# Substitutions in a minibinder against a muconolactone isomerase domain

A phenylalanine on one of the target's helices, a turn along from a proline, offered a ring for a binder to pack against. The target was a muconolactone isomerase domain-containing protein from Bacteroidota, and the binder was a helical miniprotein of 80 residues.

Target sequence: MKRVQVNIINYLNKITNLQELMPKEFAVVGQWKEQGILEHLYVKDDNTGAFLVFKDTDEARVKELISTLPMFKYFDNVVYSSTEMQF

Starting binder: NALIRRLRRDIRVKRWMIESYRRQIRAARAAGGGHEERIAFLEMLLRGFESERYKTMREAAALEGTTVEEVAAEDEALPD

Here is the predicted structure of the unmutated complex.
């Protein structure tokens, strides 16, 4: 089964309104989870970003979704990978 | 109502994050000194999620014609 994996580089300690923005970010990703398009979200322990796994979609759609995130303008880098789930 | 369902999901997700931050803070405190900056960061996030969850509960309560207390109780009763 195909998955689109996203690696976000986002240095959280550089965001001055993080206390307000992080809950707004999770409101959006929570909707994606409810819709079934977001399968997994991992927040990196060192506060440098996140990994996301999307299903039932393609890379172009995922790029569009990621661009709508409240923190998108703060992302230092975003890497998209189209993958095949092995197990 | 699609809006009400979105608010209820957001309330639930924020509860999960609040519990996650509380667990991480407890673990960092149990590990002893040297974690003060990490604890402060987690507490800042925790306060943010608590504040936004409360606002979202007030919005849901208003739309549903009920109270924040009832919205909170119904959310706490849901399976994780």
């Amino acid at each position: 089964m195909k998955r689109v994996q996203v690696n976000i580089i986002n240095y959280l300690n550089k965001i001055t309104n993080l206390q307000e923005l992080m809950p707004k970010e999770f409101a959006v990703v929570g909707q994606w989870k409810e819709q079934g398009i977001l399968e997994h979200l991992y927040v990196k322990d060192d506060n440098t970003g996140a990994f996301l796994v999307f299903k039932d979609t393609d890379e172009a759609r995922v790029k569009e979704l990621i661009s709508t995130l409240p923190m998108f303008k703060y992302f230092d880098n975003v890497v998209y990978s189209s993958t095949e789930m092995q197990f | 109502n699609a809006l009400i369902r979105r608010l209820r999901r957001d309330i639930r997700v924020k509860r999960w994050m609040i519990e996650s931050y509380r667990r991480q803070i407890r673990a960092a405190r149990a590990a002893g000194g040297g974690h003060e900056e990490r604890i402060a960061f987690l507490e800042m996030l925790l306060r943010g999620f608590e504040s936004e969850r409360y606002k979202t509960m007030r919005e849901a309560a208003a739309l549903e014609g009920t109270t924040v207390e009832e919205v909170a109780a119904e959310d706490e009763a849901l399976p994780d």

All structures and binding changes here were computational predictions, not measurements.

That phenylalanine, target F26, initially met V13 and M17 from the binder's first helix and F49 from its second. Binder F41, M44 and L45 covered a largely nonpolar patch around target L18, while binder K14 and E52 lay against target P23. Each trial was built on, and compared with, the best design so far, called the incumbent. Substitutions always refer to the binder.

## Trial 1: V13→I, F49→Y, E52→Q

Under these three substitutions, predicted binding was far worse. The variant could not be placed reliably on the target. F49 had rested on target M22, P23 and F26, where an added hydroxyl may have been hard to bury, and Q52 lacked the charge that had paired with target K24. Neither explanation was tested alone.

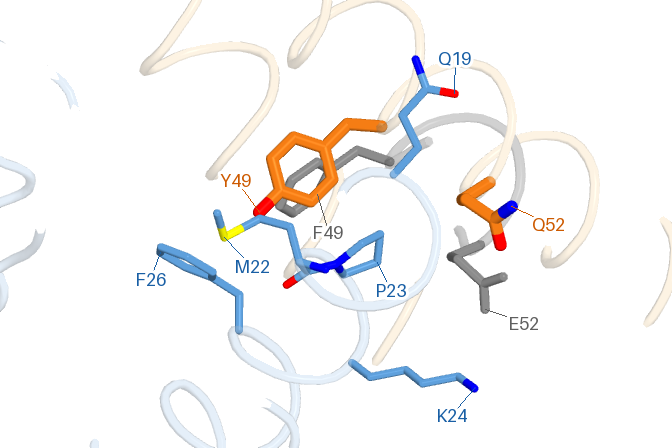
F49→Y and E52→Q near target M22, P23, K24 and F26, with old side chains gray, new ones orange and target residues blue. Throughout, dashed lines are the polar contacts of just the one model drawn; the text follows the consensus of the predictions, so the two can differ.

## Trial 2: F41→Q, R47→L

This variant was predicted to bind far worse, and its position on the target was uncertain. Binder F41 had covered target L12, L18 and N47, whereas R47 only grazed target Q19. Trading a ring for a polar amide beside two leucines was the likelier cause.

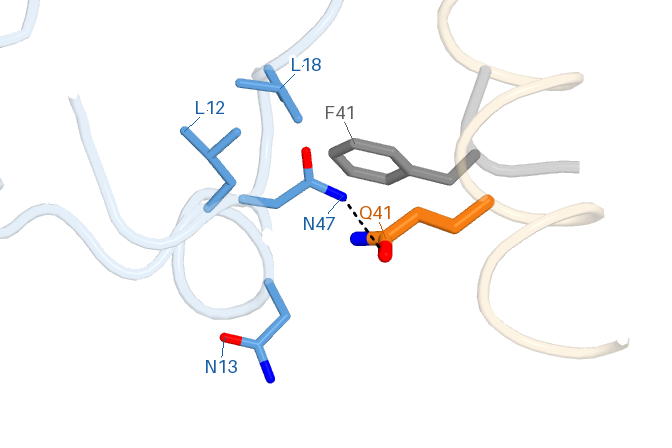
F41→Q with target L12, N13, L18 and N47.

## Trial 3: V13→I, K14→Y

With the incumbent as the baseline, this pair raised predicted affinity. Y14 kept the lysine's contact with target P23 and its hydrogen bond to that residue's backbone, while position 13 moved its contact from target F26 to G30. Binder R9 also gained a salt bridge to target E34, though F41 lost touch with target L12. Aromatic rings pack well on proline, which may have helped. Both substitutions were carried forward.

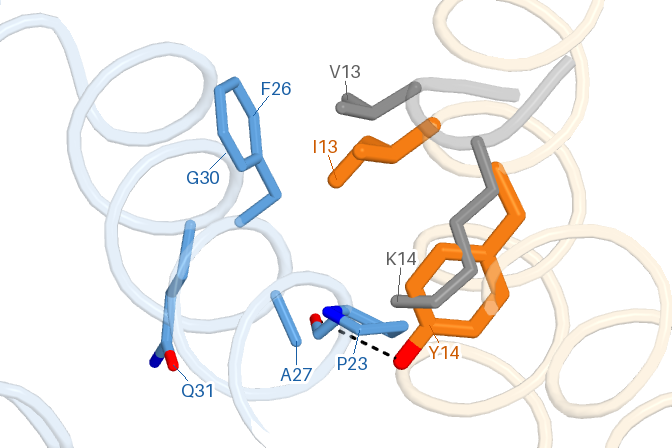
K14→Y and V13→I with target P23, F26, A27 and G30.

## Trial 4: I13→W, G48→L

What these substitutions produced was much weaker predicted binding. W13 reached target F26, V29 and L41, and L48 pressed on target Q19 and M22. The binder shifted, however, and Y14 lost both its packing and its hydrogen bond at target P23. The added bulk apparently made new contacts at the expense of the existing fit.

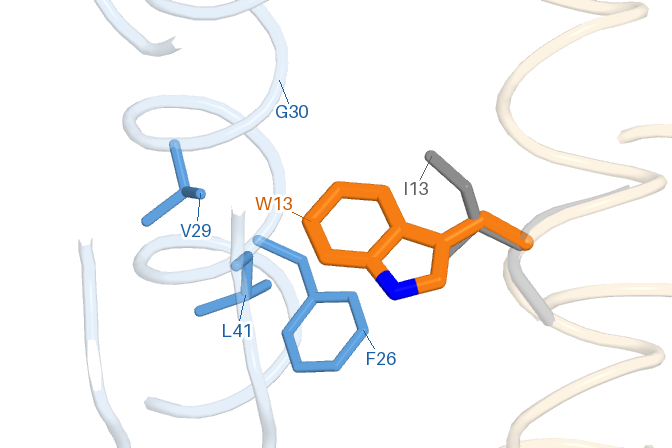
I13→W with target F26, V29, G30 and L41, the old binder laid onto the new pose.

## Trial 5: D10→N, R47→E

Under this pair, predicted binding was better, and the variant became the incumbent. Position 10 only brushed target A27 before and after, as position 47 did target Q19, so the contacts did not explain the gain. Both substitutions altered charge at the rim of the interface.

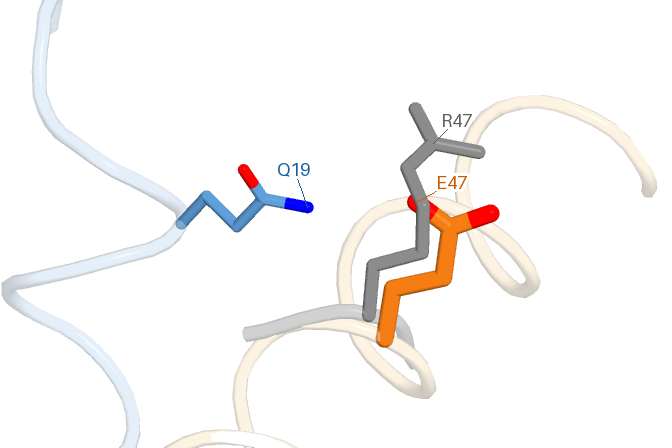
R47→E beside target Q19.

## Trial 6: Y14→D, M17→P

This variant bound worse in the model. Y14 had been lying on target P23 and A27, but D14 left both and scarcely reached F26. P17 kept the methionine's contact with target F26. The loss plausibly came from putting a short, charged side chain where a ring had covered nonpolar surface.

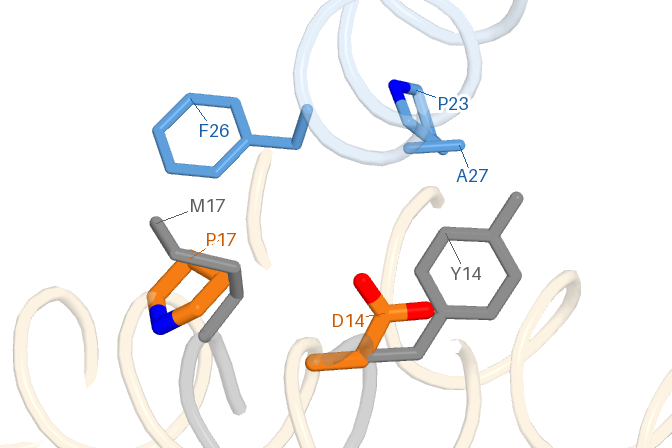
Y14→D and M17→P with target P23, F26 and A27.

## Trial 7: E47→K, E52→K

Relative to the incumbent, these two charge reversals sharply lowered predicted affinity. K47 lost the slight contact with target Q19, and although K52 still lay on target P23, the binder moved. Position 52 had paired with target K24 in the starting design, so repulsion between lysines was a possible cause.

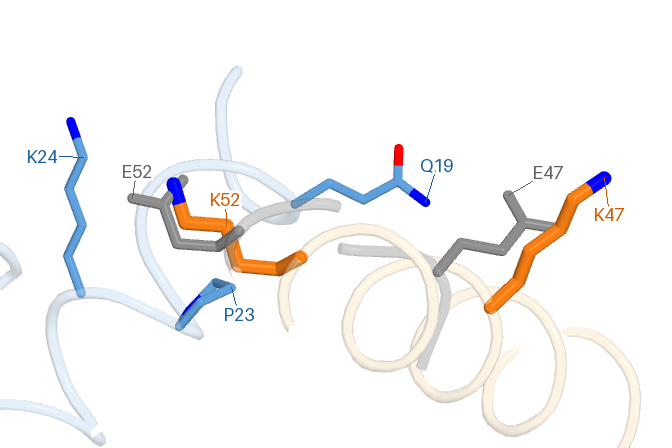
E52→K and E47→K with target Q19, P23 and K24.

## Trial 8: I13→V, M17→P, H35→N

What this trio produced was tighter predicted binding, and all three were carried forward. V13 kept the contacts with target F26 and G30 that I13 had by then, and P17 stayed on F26. Loop position 35 made no lasting contact in either form. Binder F41 gained target N13, while R12 lost a salt bridge to target E34.

Smaller side chains may have let the first helix settle against F26, although proline usually strains a helix and no single substitution could be credited. The presence of P17 here did point to Y14→D as the liability in trial 6.

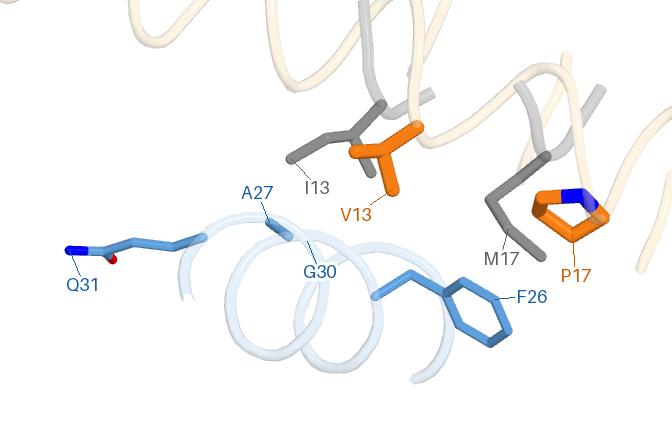
I13→V and M17→P with target F26, A27, G30 and Q31.

## Trial 9: R6→A, E19→R, E47→R

Under these substitutions, predicted binding was essentially unaffected, and the incumbent stayed. Binder positions 6 and 19 had no stable contact before or after, and R47 skimmed target Q19 as the glutamate had. Since arginine could return without evident cost, D10→N looked the likelier contributor in trial 5.

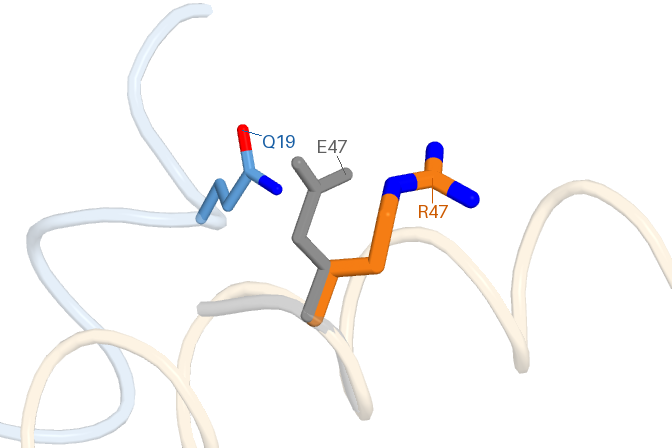
E47→R next to target Q19.

## Trial 10: N10→G, V13→I, E47→K

This variant was predicted to bind worse. G10 gave up a light contact with target A27, I13 held target G30 but not F26, and K47 remained marginal at target Q19. Binder R9 also left target Q31. Glycine may have loosened the first helix. Isoleucine had been part of a gain in trial 3, so it was not unsuitable in every setting.

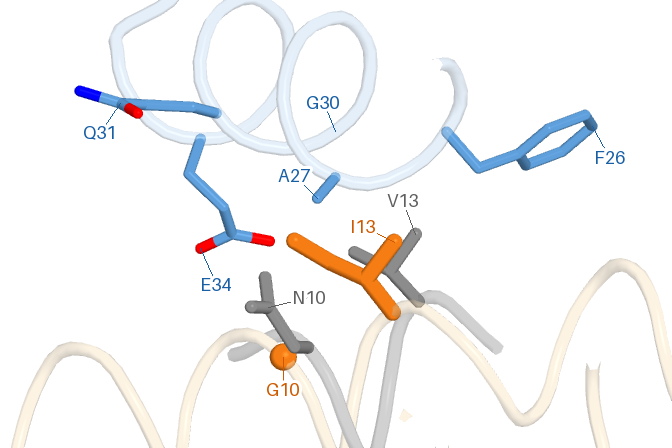
V13→I and N10→G with target F26, A27, G30 and Q31.

## Trial 11: N10→D, Y14→D

Against the incumbent, the two aspartates greatly lowered predicted affinity. D10 stayed at the fringe of target A27, but D14 lost the tyrosine's packing and backbone hydrogen bond at target P23. Binder V13 also came off target F26. As in trial 6, aspartate seemed a poor stand-in for the ring, and a second acid one turn away may have compounded the loss.

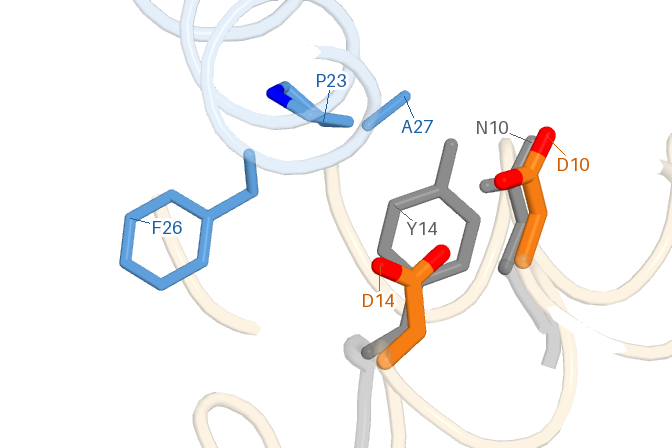
Y14→D and N10→D with target P23, F26 and A27.

## Trial 12: Y14→I, W16→E

What this pair produced was far weaker predicted binding. I14 made only glancing contact with target P23 and A27 and no hydrogen bond, while E16 lost the tryptophan's packing on target K33. A new salt bridge from binder E52 to target K24 did not compensate. Nonpolar character alone seemed insufficient at position 14, though the loss of W16 may have mattered too.

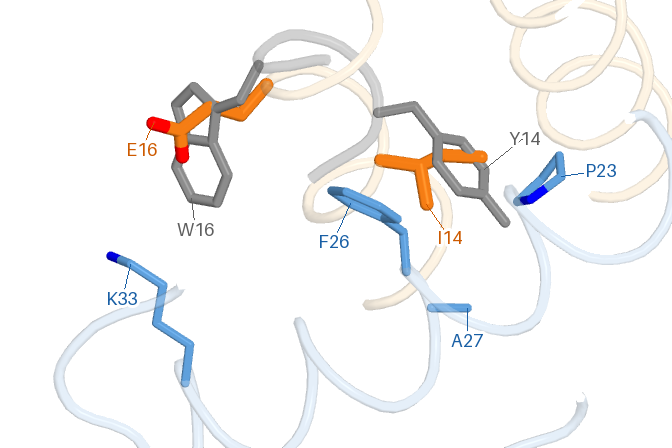
Y14→I and W16→E with target P23, F26, A27 and K33.

## Trial 13: E47→R, G48→A

Under these substitutions, predicted binding was about the same, and neither was kept. A48 packed on target Q19, which glycine had hardly reached, but R47 drifted away and binder M44 lost its backbone hydrogen bond to Q19. There appeared to be room for a methyl group, without a net benefit.

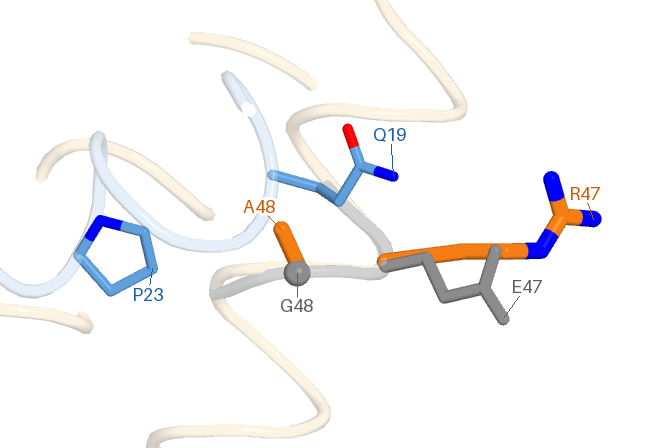
G48→A and E47→R with target Q19 and P23.

## Trial 14: F41→M, L45→M, F49→Q

This variant was predicted to bind far worse, with no dependable placement on the target. The three original residues had formed a stripe along the second helix, covering target L12, N13, L18, M22, P23, F26 and N47. Two flexible methionines and a polar glutamine probably could not reproduce that shaped, nonpolar surface.

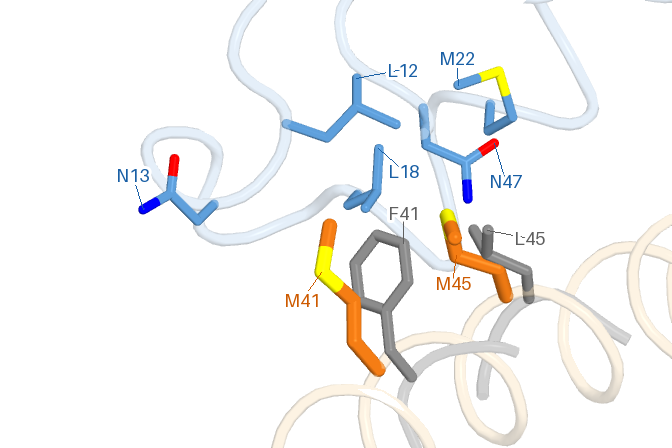
F41→M and L45→M with target L12, N13, L18, M22 and N47.

## Trial 15: V13→Y, P17→D, R38→Q

With the incumbent as the baseline, these substitutions lowered predicted affinity by a wide margin. Y13 touched target G30 but lost F26, and D17 put a carboxylate against that ring. Q38 exchanged a faint contact with target D45 for a hydrogen bond to target N47. The new bond evidently did not offset what looked like poorer packing around F26.

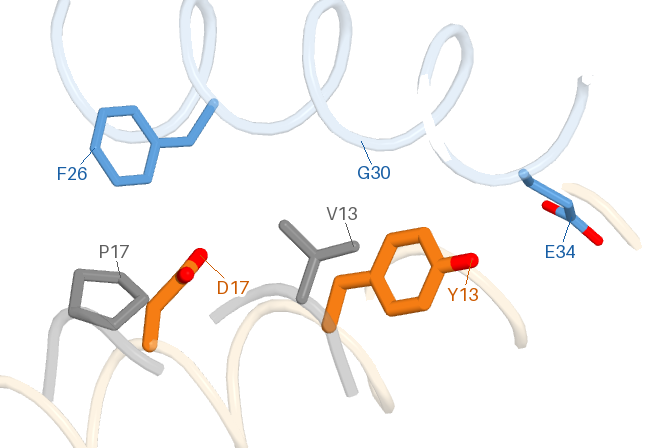
V13→Y and P17→D with target F26, G30 and E34.

## Trial 16: E47→A, F49→R

What this pair produced was much weaker predicted binding, and the model found no convincing arrangement for the complex. E47 had been peripheral, so suspicion fell on replacing F49 with a charged residue over target M22, P23 and F26. Tyrosine, glutamine and arginine at position 49 had each appeared in a large loss, always alongside other substitutions.

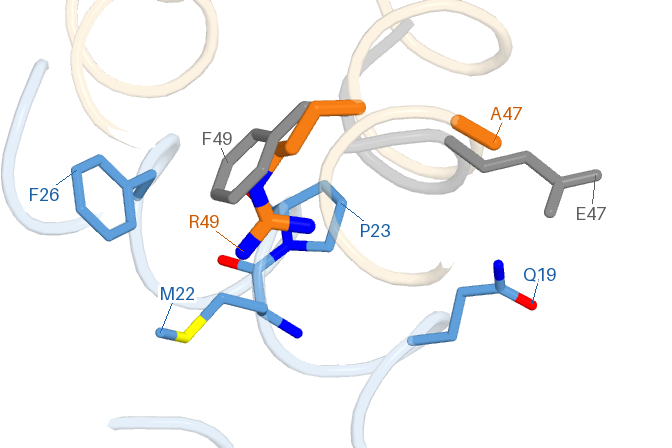
F49→R and E47→A with target Q19, M22, P23 and F26, the variant laid onto the earlier design's pose.

## Trial 17: E47→R, E74→A

Under this pair, predicted binding was little changed, and the incumbent stayed. Position 47 again only brushed target Q19, and position 74, on the third helix, had no persistent contact as either residue. Both apparently lay too far out to matter much.

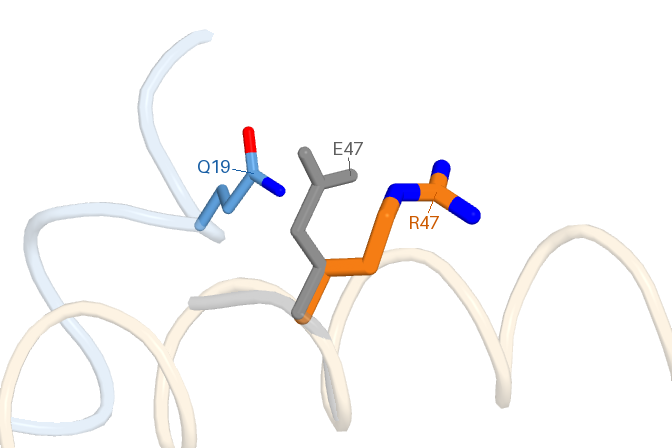
E47→R alongside target Q19.

## Trial 18: R9→K, P17→Y, G48→Q

This variant was predicted to bind far worse and could not be positioned with confidence. R9 had packed on target Q31 and formed a salt bridge with E34, and lysine kept its charge but not its reach. Y17 and Q48 added bulk facing target F26 and Q19, respectively. Crowding was plausible, but the three effects could not be separated.

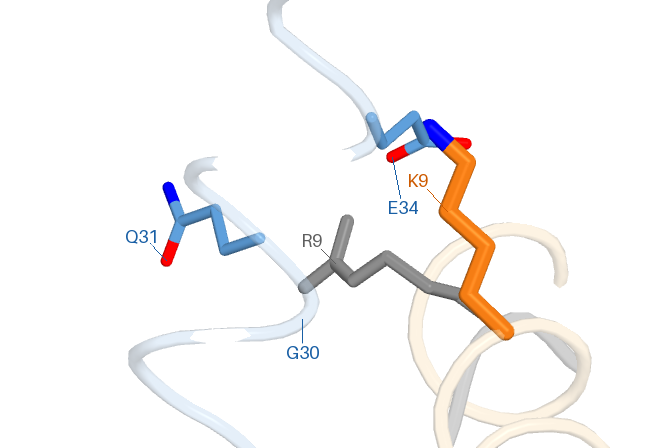
R9→K with target G30, Q31 and E34, the variant laid onto the earlier design's pose.

## The resulting design

The best design came from trial 8 and carried D10→N, K14→Y, M17→P, H35→N and R47→E, with position 13 back at valine. It was predicted to bind far better than the start, with a confidently modelled interface.

Final binder: NALIRRLRRNIRVYRWPIESYRRQIRAARAAGGGNEERIAFLEMLLEGFESERYKTMREAAALEGTTVEEVAAEDEALPD

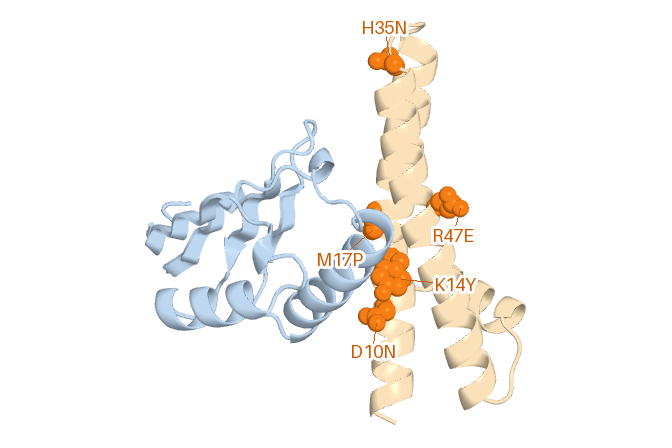
The whole final complex, with the target pale blue, the binder pale orange and side chains that differ from the start as orange spheres.

## What the target asks of a binder

The predictions favored a nonpolar stripe of binder F41, L45 and F49 running from target L12 and L18 to M22, P23 and F26, with M44 beside target Q19. On the first helix, they favored compact nonpolar residues against target F26, namely V13 and P17, and a tyrosine at position 14 on target P23. At the edges, binder R9 paired with target E34, W16 lay on target K33, and E52 sat near target K24. Neutral asparagine seemed preferable at position 10, while position 47 accepted glutamate or arginine.

The predictions disfavored polar replacements for F41 or F49, aspartate at 14 or 17, large aromatics at 13 or 17, side chains bigger than alanine at 48, and lysine at 47 or 52. Because every trial combined substitutions, each of these preferences remained an inference, best supported at positions 14, 41 and 49.